A lysine on a β-strand lay at the heart of the site where a nanobody was modelled against a bacterial GIY-YIG domain-containing protein. Binding was never measured, and every structure and outcome described here came from a prediction.

Target sequence: MHFAYMVRCSDNSLYSGYTKGNGPEKRIEMHNRGIGSKYTRARLPVKLVYFEKFQSKSEAMKREYAFKKLNKKQKEKLVKEFGME

Starting nanobody: QVQLVESGGGLVQPGGSLRLSCVDSRSLSSVIQINWYRQAPGKERELVAALYGRSLTYYADSVKGRFTISRDNAKNTVYLQMRDLKPEDTAVYYCNLQYRYSYGEDPWGQGTQVTVSS

The two are predicted to dock like this:
Amino acid sequence: MHFAYMVRCSDNSLYSGYTKGNGPEKRIEMHNRGIGSKYTRARLPVKLVYFEKFQSKSEAMKREYAFKKLNKKQKEKLVKEFGME
Amino acid sequence: QVQLVESGGGLVQPGGSLRLSCVDSRSLSSVIQINWYRQAPGKERELVAALYGRSLTYYADSVKGRFTISRDNAKNTVYLQMRDLKPEDTAVYYCNLQYRYSYGEDPWGQGTQVTVSS
Repeated sequence: MHFAYMVRCSDNSLYSGYTKGNGPEKRIEMHNRGIGSKYTRARLPVKLVYFEKFQSKSEAMKREYAFKKLNKKQKEKLVKEFGME
Repeated sequence: QVQLVESGGGLVQPGGSLRLSCVDSRSLSSVIQINWYRQAPGKERELVAALYGRSLTYYADSVKGRFTISRDNAKNTVYLQMRDLKPEDTAVYYCNLQYRYSYGEDPWGQGTQVTVSS
């Protein structure tokens, strides 16, 4: 499966990304090891707070790109309705 | 094994309305996202409406203002209300439910045909 996800960073910001596998947890582990991204490396620890799953990489990446277009209020509403936090 | 059943499609004149239903044998209480897709002959499947959690919605530009997605948890049913239907809305419509606890592929139903013609 392919995943578009958001993590909560230590500064309370949200970071969105894409990953493939049996869930987004392996990618979150990479972020927390400092090998995920420059943005999250400066804002550790991060925790998974939102995800959507897709059968294709292109759908997941398109959705991940759409997350980067959302304002903070819209992203926080997604996270709140998802209920992982 | 198919656990989703879409219904409510049919033949309708341009400008008409239909309400599609999607029933799942599983409880909606753990459903975190509801999607309505459509697929016209010879075209790729496209997302037309989504409901994230209880209240945050998305609509494709082609249906915005005409389609309304909703859910009734007591009946384990999700809906797509379609108004002001156009010939370009002709397609098989599918619902897809994403569950918080599942990272695997969710099954698809058979879909329901919507045909808009004069």

Numbering is sequential along each chain, with no antibody scheme. The lysine, target Lys53, initially met binder Gln98, Ser102, Gly104 and Asp106, all in CDR3. CDR1 touched target Glu52 and Phe82, while CDR2 reached the target's helical residues Arg63, Lys77, Leu78 and Glu81. Each design made swaps in the parent sequence, meaning the best nanobody up to that point.

L56D/E105Y improved predicted binding. In CDR2, Leu56 had rested against target Lys77 and Leu78, whereas Asp56 formed a salt bridge with target Arg63. In CDR3, Tyr105 lay against target Met1 and Gln55, giving up the glutamate's hydrogen bond to the latter. Either the charge pair or the broad ring could have helped, and both entered the parent sequence.

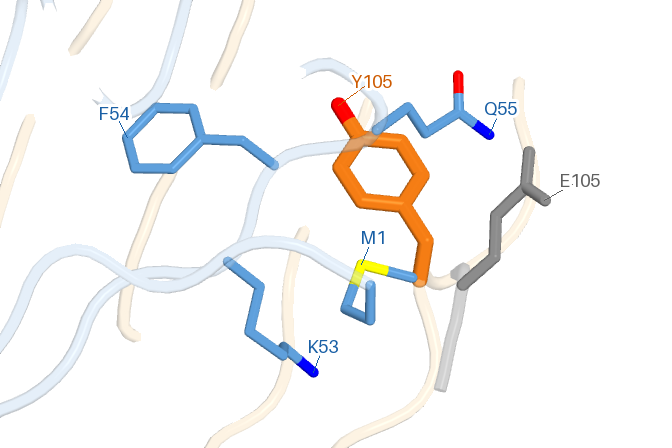
E105Y beside target Met1, Lys53, Phe54 and Gln55, with the old side chain gray, the new one orange and target residues blue. Throughout, dashed lines are the polar contacts of just the one model drawn; the description keeps to bonds found in a majority of the models.

Q98D brought a large predicted loss. Binder Gln98 had leaned on target Lys53, and with aspartate the model could not place the nanobody reliably. An acid near a lysine looks attractive, but this shorter side chain may have been partly buried without reaching the positive charge.

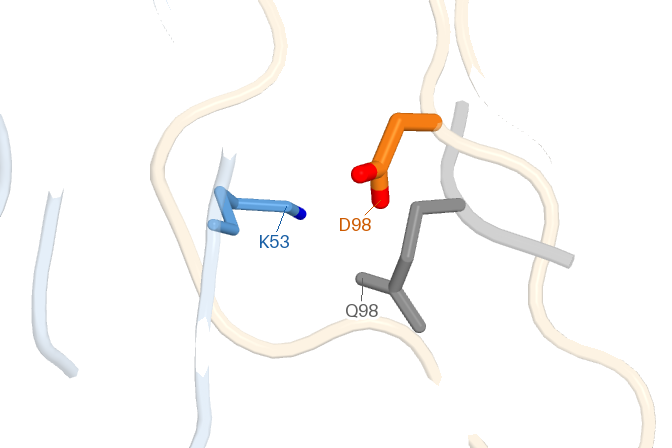
Q98D with target Lys53.

With Y99N/Y103N, both in CDR3, predicted binding was weaker. Binder Tyr103 had covered target Phe3, Phe51 and the stretch from Asn22 to Glu25, while Asn103 only grazed Asn22. Backbone hydrogen bonds from binder positions 99, 102 and 104 to target Lys53 also disappeared, suggesting that the whole loop had loosened.

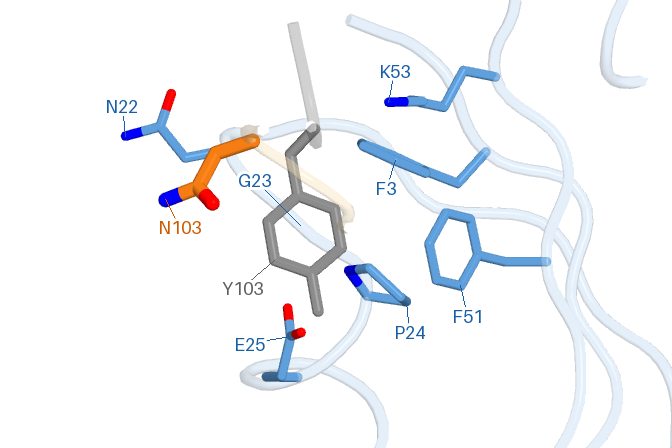
Y103N among target Phe3, Asn22 to Glu25, Phe51 and Lys53.

The Q33E/Q98E design was far less likely to bind, by the model. Gln33 in CDR1 had touched target Glu52 and hydrogen-bonded to the backbone of Lys53, the residue that binder Gln98 also met. No dependable complex emerged, perhaps because glutamate cannot donate hydrogen bonds as glutamine does and would repel target Glu52.

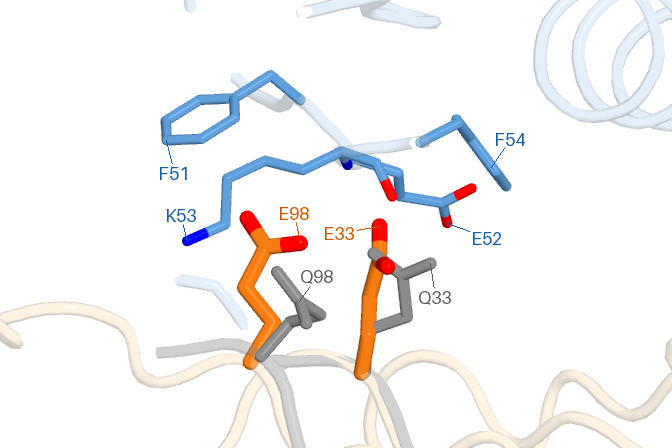
Q33E/Q98E laid onto the earlier design's pose, with target Phe51 to Phe54.

Y103S/Y105E sharply reduced predicted binding. It removed the binder rings that had covered the target's Phe3 and Phe51 patch and its Met1 and Gln55 patch, and the nanobody's position became uncertain. Lost packing was a plausible cause, though the swaps could not be judged separately.

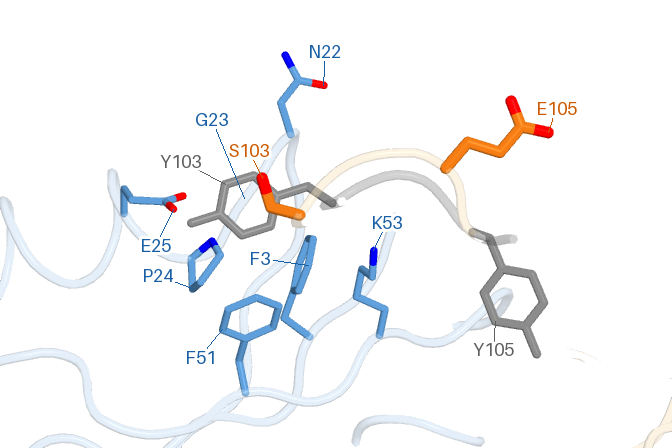
Y103S/Y105E with target Phe3, Asn22 to Glu25, Phe51 and Lys53.

L28I/I32T, in CDR1, gave a predicted gain and was carried forward. Binder position 28 had no consistent target contact with either side chain, and Thr32 sat against target Phe82 as isoleucine had. The contacts did not explain the gain.

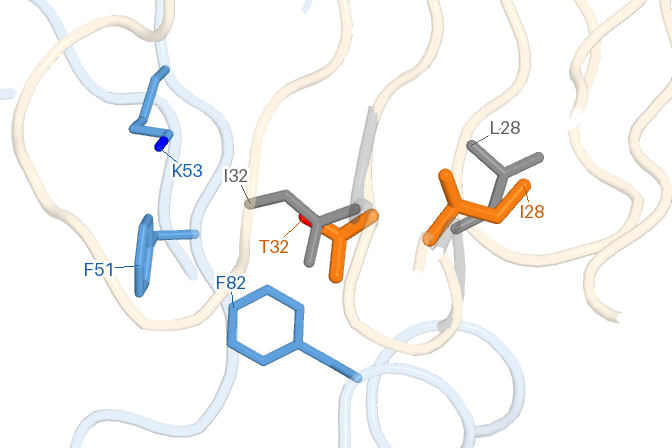
L28I/I32T with target Phe51, Lys53 and Phe82.

The reversion D56L weakened predicted binding. Leucine returned to target Lys77 and Leu78, but the salt bridge to target Arg63 was gone, as were hydrogen bonds from binder Gln33, Tyr37 and Gln98. This lone swap suggested that a charge pair was worth more here than hydrophobic contact.

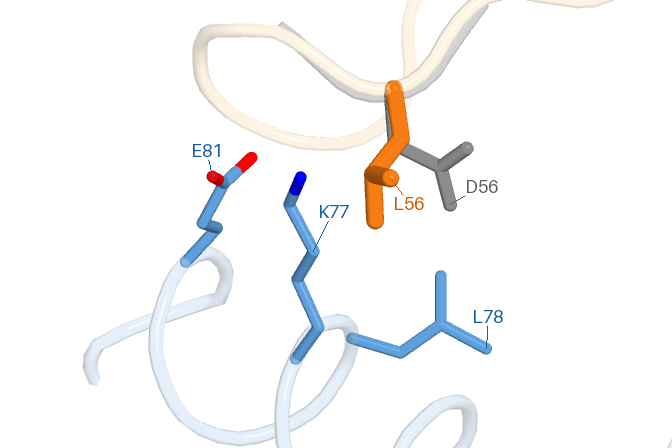
D56L with target Lys77, Leu78 and Glu81, the old binder laid onto the new pose.

Predicted binding fell steeply with R100V/Y105N. In CDR3, Arg100 had lain against target Phe82 and hydrogen-bonded to its backbone, while Tyr105 had spanned target Met1, Lys53, Phe54 and Gln55. The model found no trustworthy arrangement, possibly because both replacements were too short to keep those contacts.

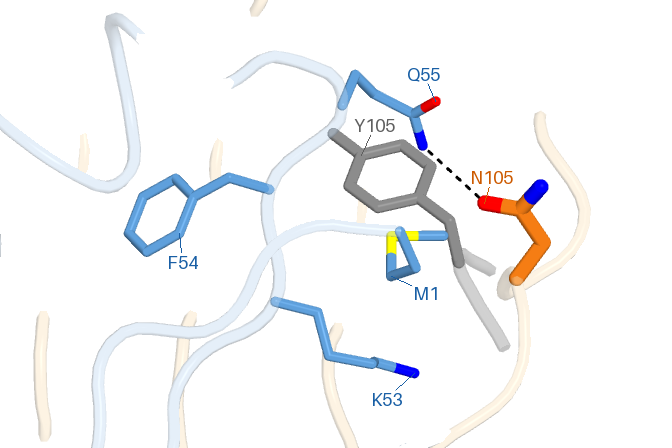
Y105N with target Met1, Lys53, Phe54 and Gln55.

R54K, in CDR2, was a predicted loss. Lysine kept the positive charge, the packing against target Glu81 and the backbone hydrogen bond to it, so the contacts offered no clear reason for the preference for arginine.

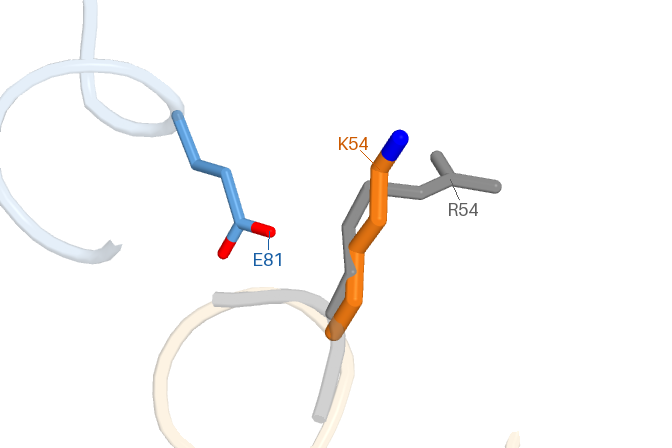
R54K beside target Glu81.

T32N/Y103W left predicted binding essentially unchanged, and the parent sequence stayed. Binder Asn32 still touched target Phe82 and added a hydrogen bond to the backbone of target Phe51. Binder Trp103 kept much of the tyrosine's footprint, including the hydrogen bond to target Glu25, while trading target Phe3 for Leu48. Another large aromatic thus seemed acceptable there.

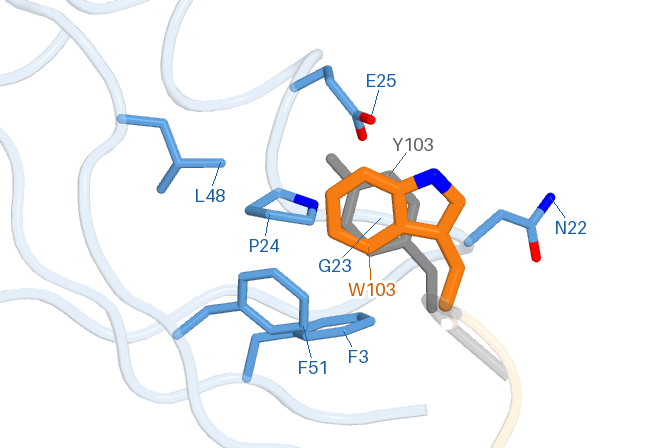
Y103W among target Phe3, Asn22 to Glu25, Leu48 and Phe51.

S102D made the nanobody less likely to bind, by the model. The serine's backbone had hydrogen-bonded to target Lys53, whereas aspartate made no lasting contact. Binder Tyr99 and Gly104 lost their backbone bonds to that lysine too. The side chain may therefore have mattered through the shape it gave CDR3.

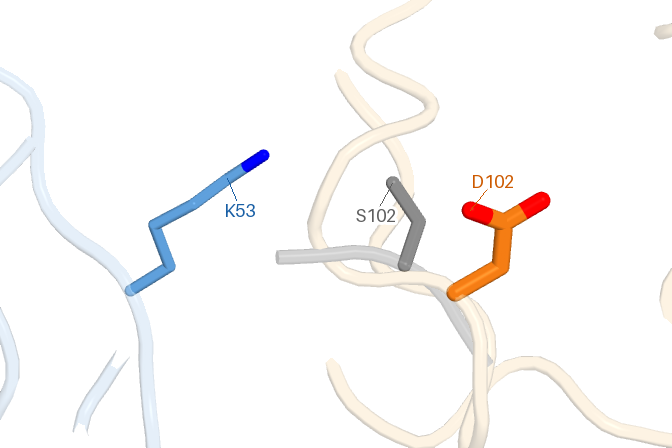
S102D with target Lys53.

For Q98L/Y105E, predicted binding was reduced. Binder Leu98 still lay against target Lys53 but could not supply glutamine's hydrogen bond, and Glu105 merely brushed target Met1 and Gln55. Binder Tyr99 also lost its backbone bond to the lysine. Either swap could have been responsible.

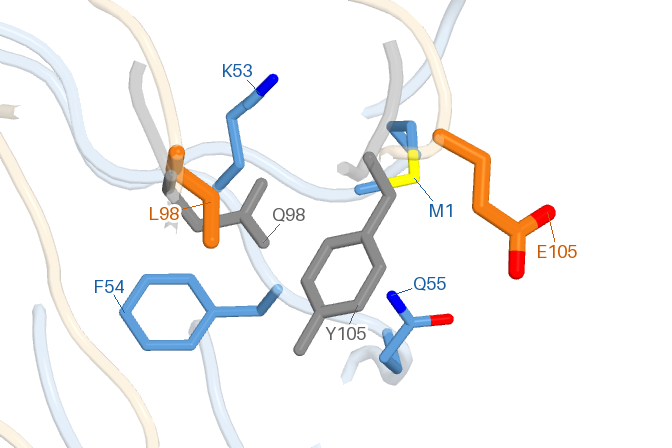
Q98L/Y105E with target Met1, Lys53, Phe54 and Gln55.

Y52T/Y58R, in CDR2, led to weaker predicted binding. Binder Tyr52 had covered target Glu52 and Arg63, while threonine instead met target Tyr50, Leu78, Glu81 and Phe82. Binder position 58, previously without a steady partner, gained a salt bridge to target Glu52 but brought its positive charge close to Arg63. That repulsion, or the lost hydrogen bonds from binder Gln33 and Tyr37, may have outweighed the new contacts.

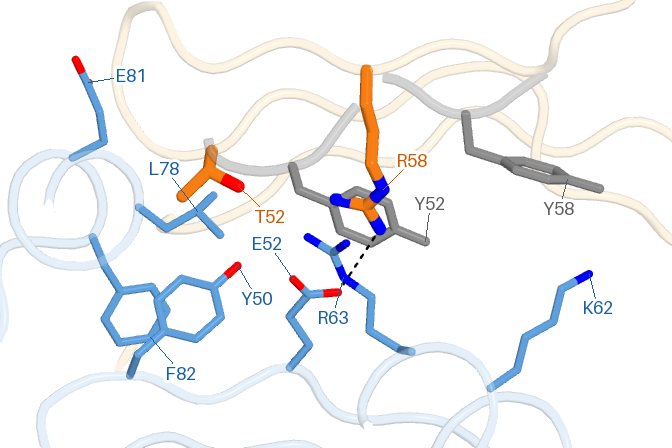
Y52T/Y58R with target Tyr50, Glu52, Lys62, Arg63, Leu78, Glu81 and Phe82.

A predicted loss followed D56S. Serine gave up the salt bridge to target Arg63 and only skimmed target Leu78, and hydrogen bonds around target Lys53 were lost or rearranged. Since a small polar residue fell short as leucine had, the negative charge was probably what suited binder position 56.

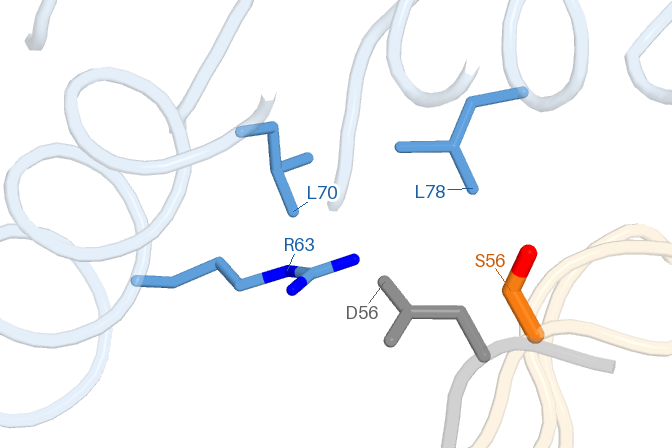
D56S with target Arg63, Leu70 and Leu78.

Y99R strengthened predicted binding and joined the parent sequence. Arginine kept the backbone hydrogen bond to target Lys53. Elsewhere, binder framework residue Tyr37 gained packing against target Glu59, and binder Asp106 lost its salt bridge to the lysine. The new side chain showed no target contact of its own to account for the gain.

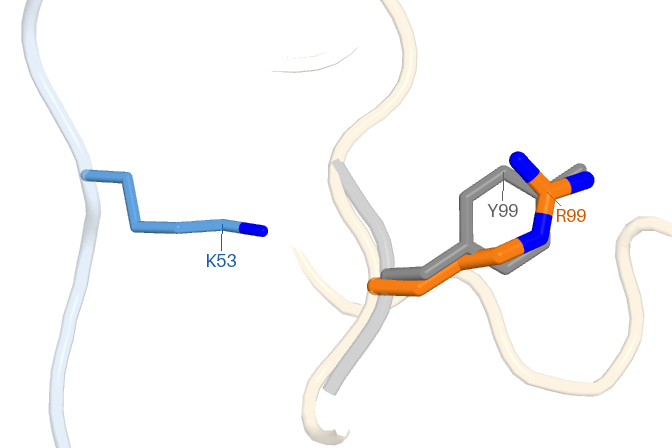
Y99R beside target Lys53.

With R100Q/Y103D, predicted binding was much weaker. Binder Arg100 had hydrogen-bonded to the backbones of target Phe82 and Gly83, and Tyr103 had covered the patch around target Pro24. The variant could not be positioned with confidence. Losing arginine's reach, or putting an acid in place of a ring near target Glu25, could each have contributed.

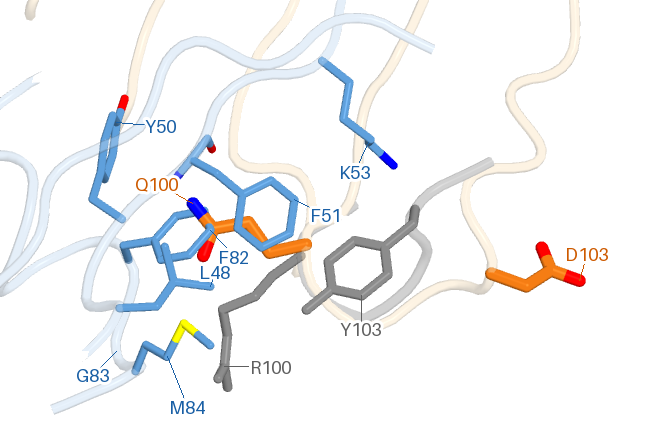
R100Q/Y103D laid onto the earlier design's pose, with target Leu48, Tyr50, Phe51, Lys53 and Phe82 to Met84.

D56W/Y105D produced a large predicted loss. Binder Trp56 lay against target Leu70, Gln74 and Leu78 in place of the bridge to Arg63, while Asp105 kept only target Met1 from the tyrosine's patch. Hydrogen bonds to target Glu59 and Lys77 went as well. The added hydrophobic bulk apparently could not make up for these losses.

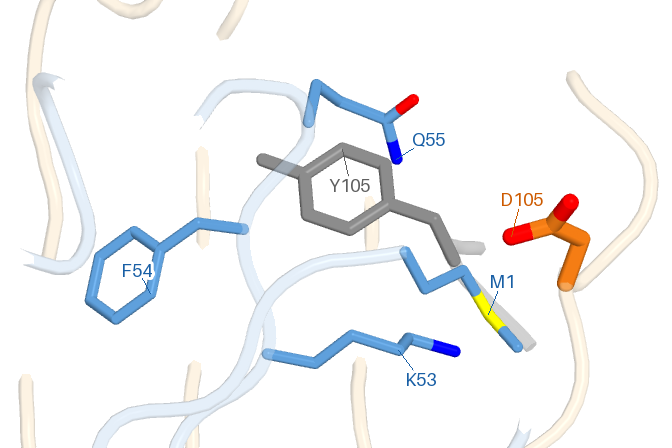
Y105D with target Met1, Lys53, Phe54 and Gln55.

The best design overall carried L28I/I32T/L56D/Y99R/E105Y. Its predicted binding was far stronger than that of the starting nanobody, although confidence in the modelled interface was only moderate.

Final nanobody: QVQLVESGGGLVQPGGSLRLSCVDSRSISSVTQINWYRQAPGKERELVAALYGRSDTYYADSVKGRFTISRDNAKNTVYLQMRDLKPEDTAVYYCNLQRRYSYGYDPWGQGTQVTVSS

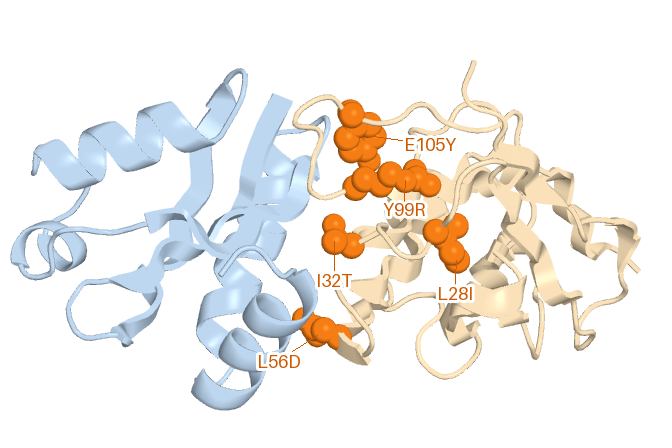
The whole final complex, with the target pale blue, the binder pale orange and side chains that differ from the start as orange spheres.

The predictions favored a binder whose CDR3 held target Lys53 through the side chain of Gln98 and the backbones of Arg99, Ser102 and Gly104, supported by Gln33 in CDR1. They also favored large aromatics: tyrosine or tryptophan at binder position 103, over target Pro24, Glu25 and Phe51, and tyrosine at 105, over target Met1 and Gln55. Binder Arg100 reached the target backbone at Phe82. Positions 33, 100, 103 and 105 were only changed in pairs of swaps, so their individual roles remained inferences. In CDR2, the model preferred aspartate at 56, opposite target Arg63, and arginine at 54, with Tyr52 retained against target Glu52 and Arg63.

The changes to avoid, by these predictions, were acids at binder positions 98 and 102 despite the nearby lysine, small or acidic replacements for the rings at 103 and 105, uncharged residues at 56, and possibly a positive charge beside target Arg63.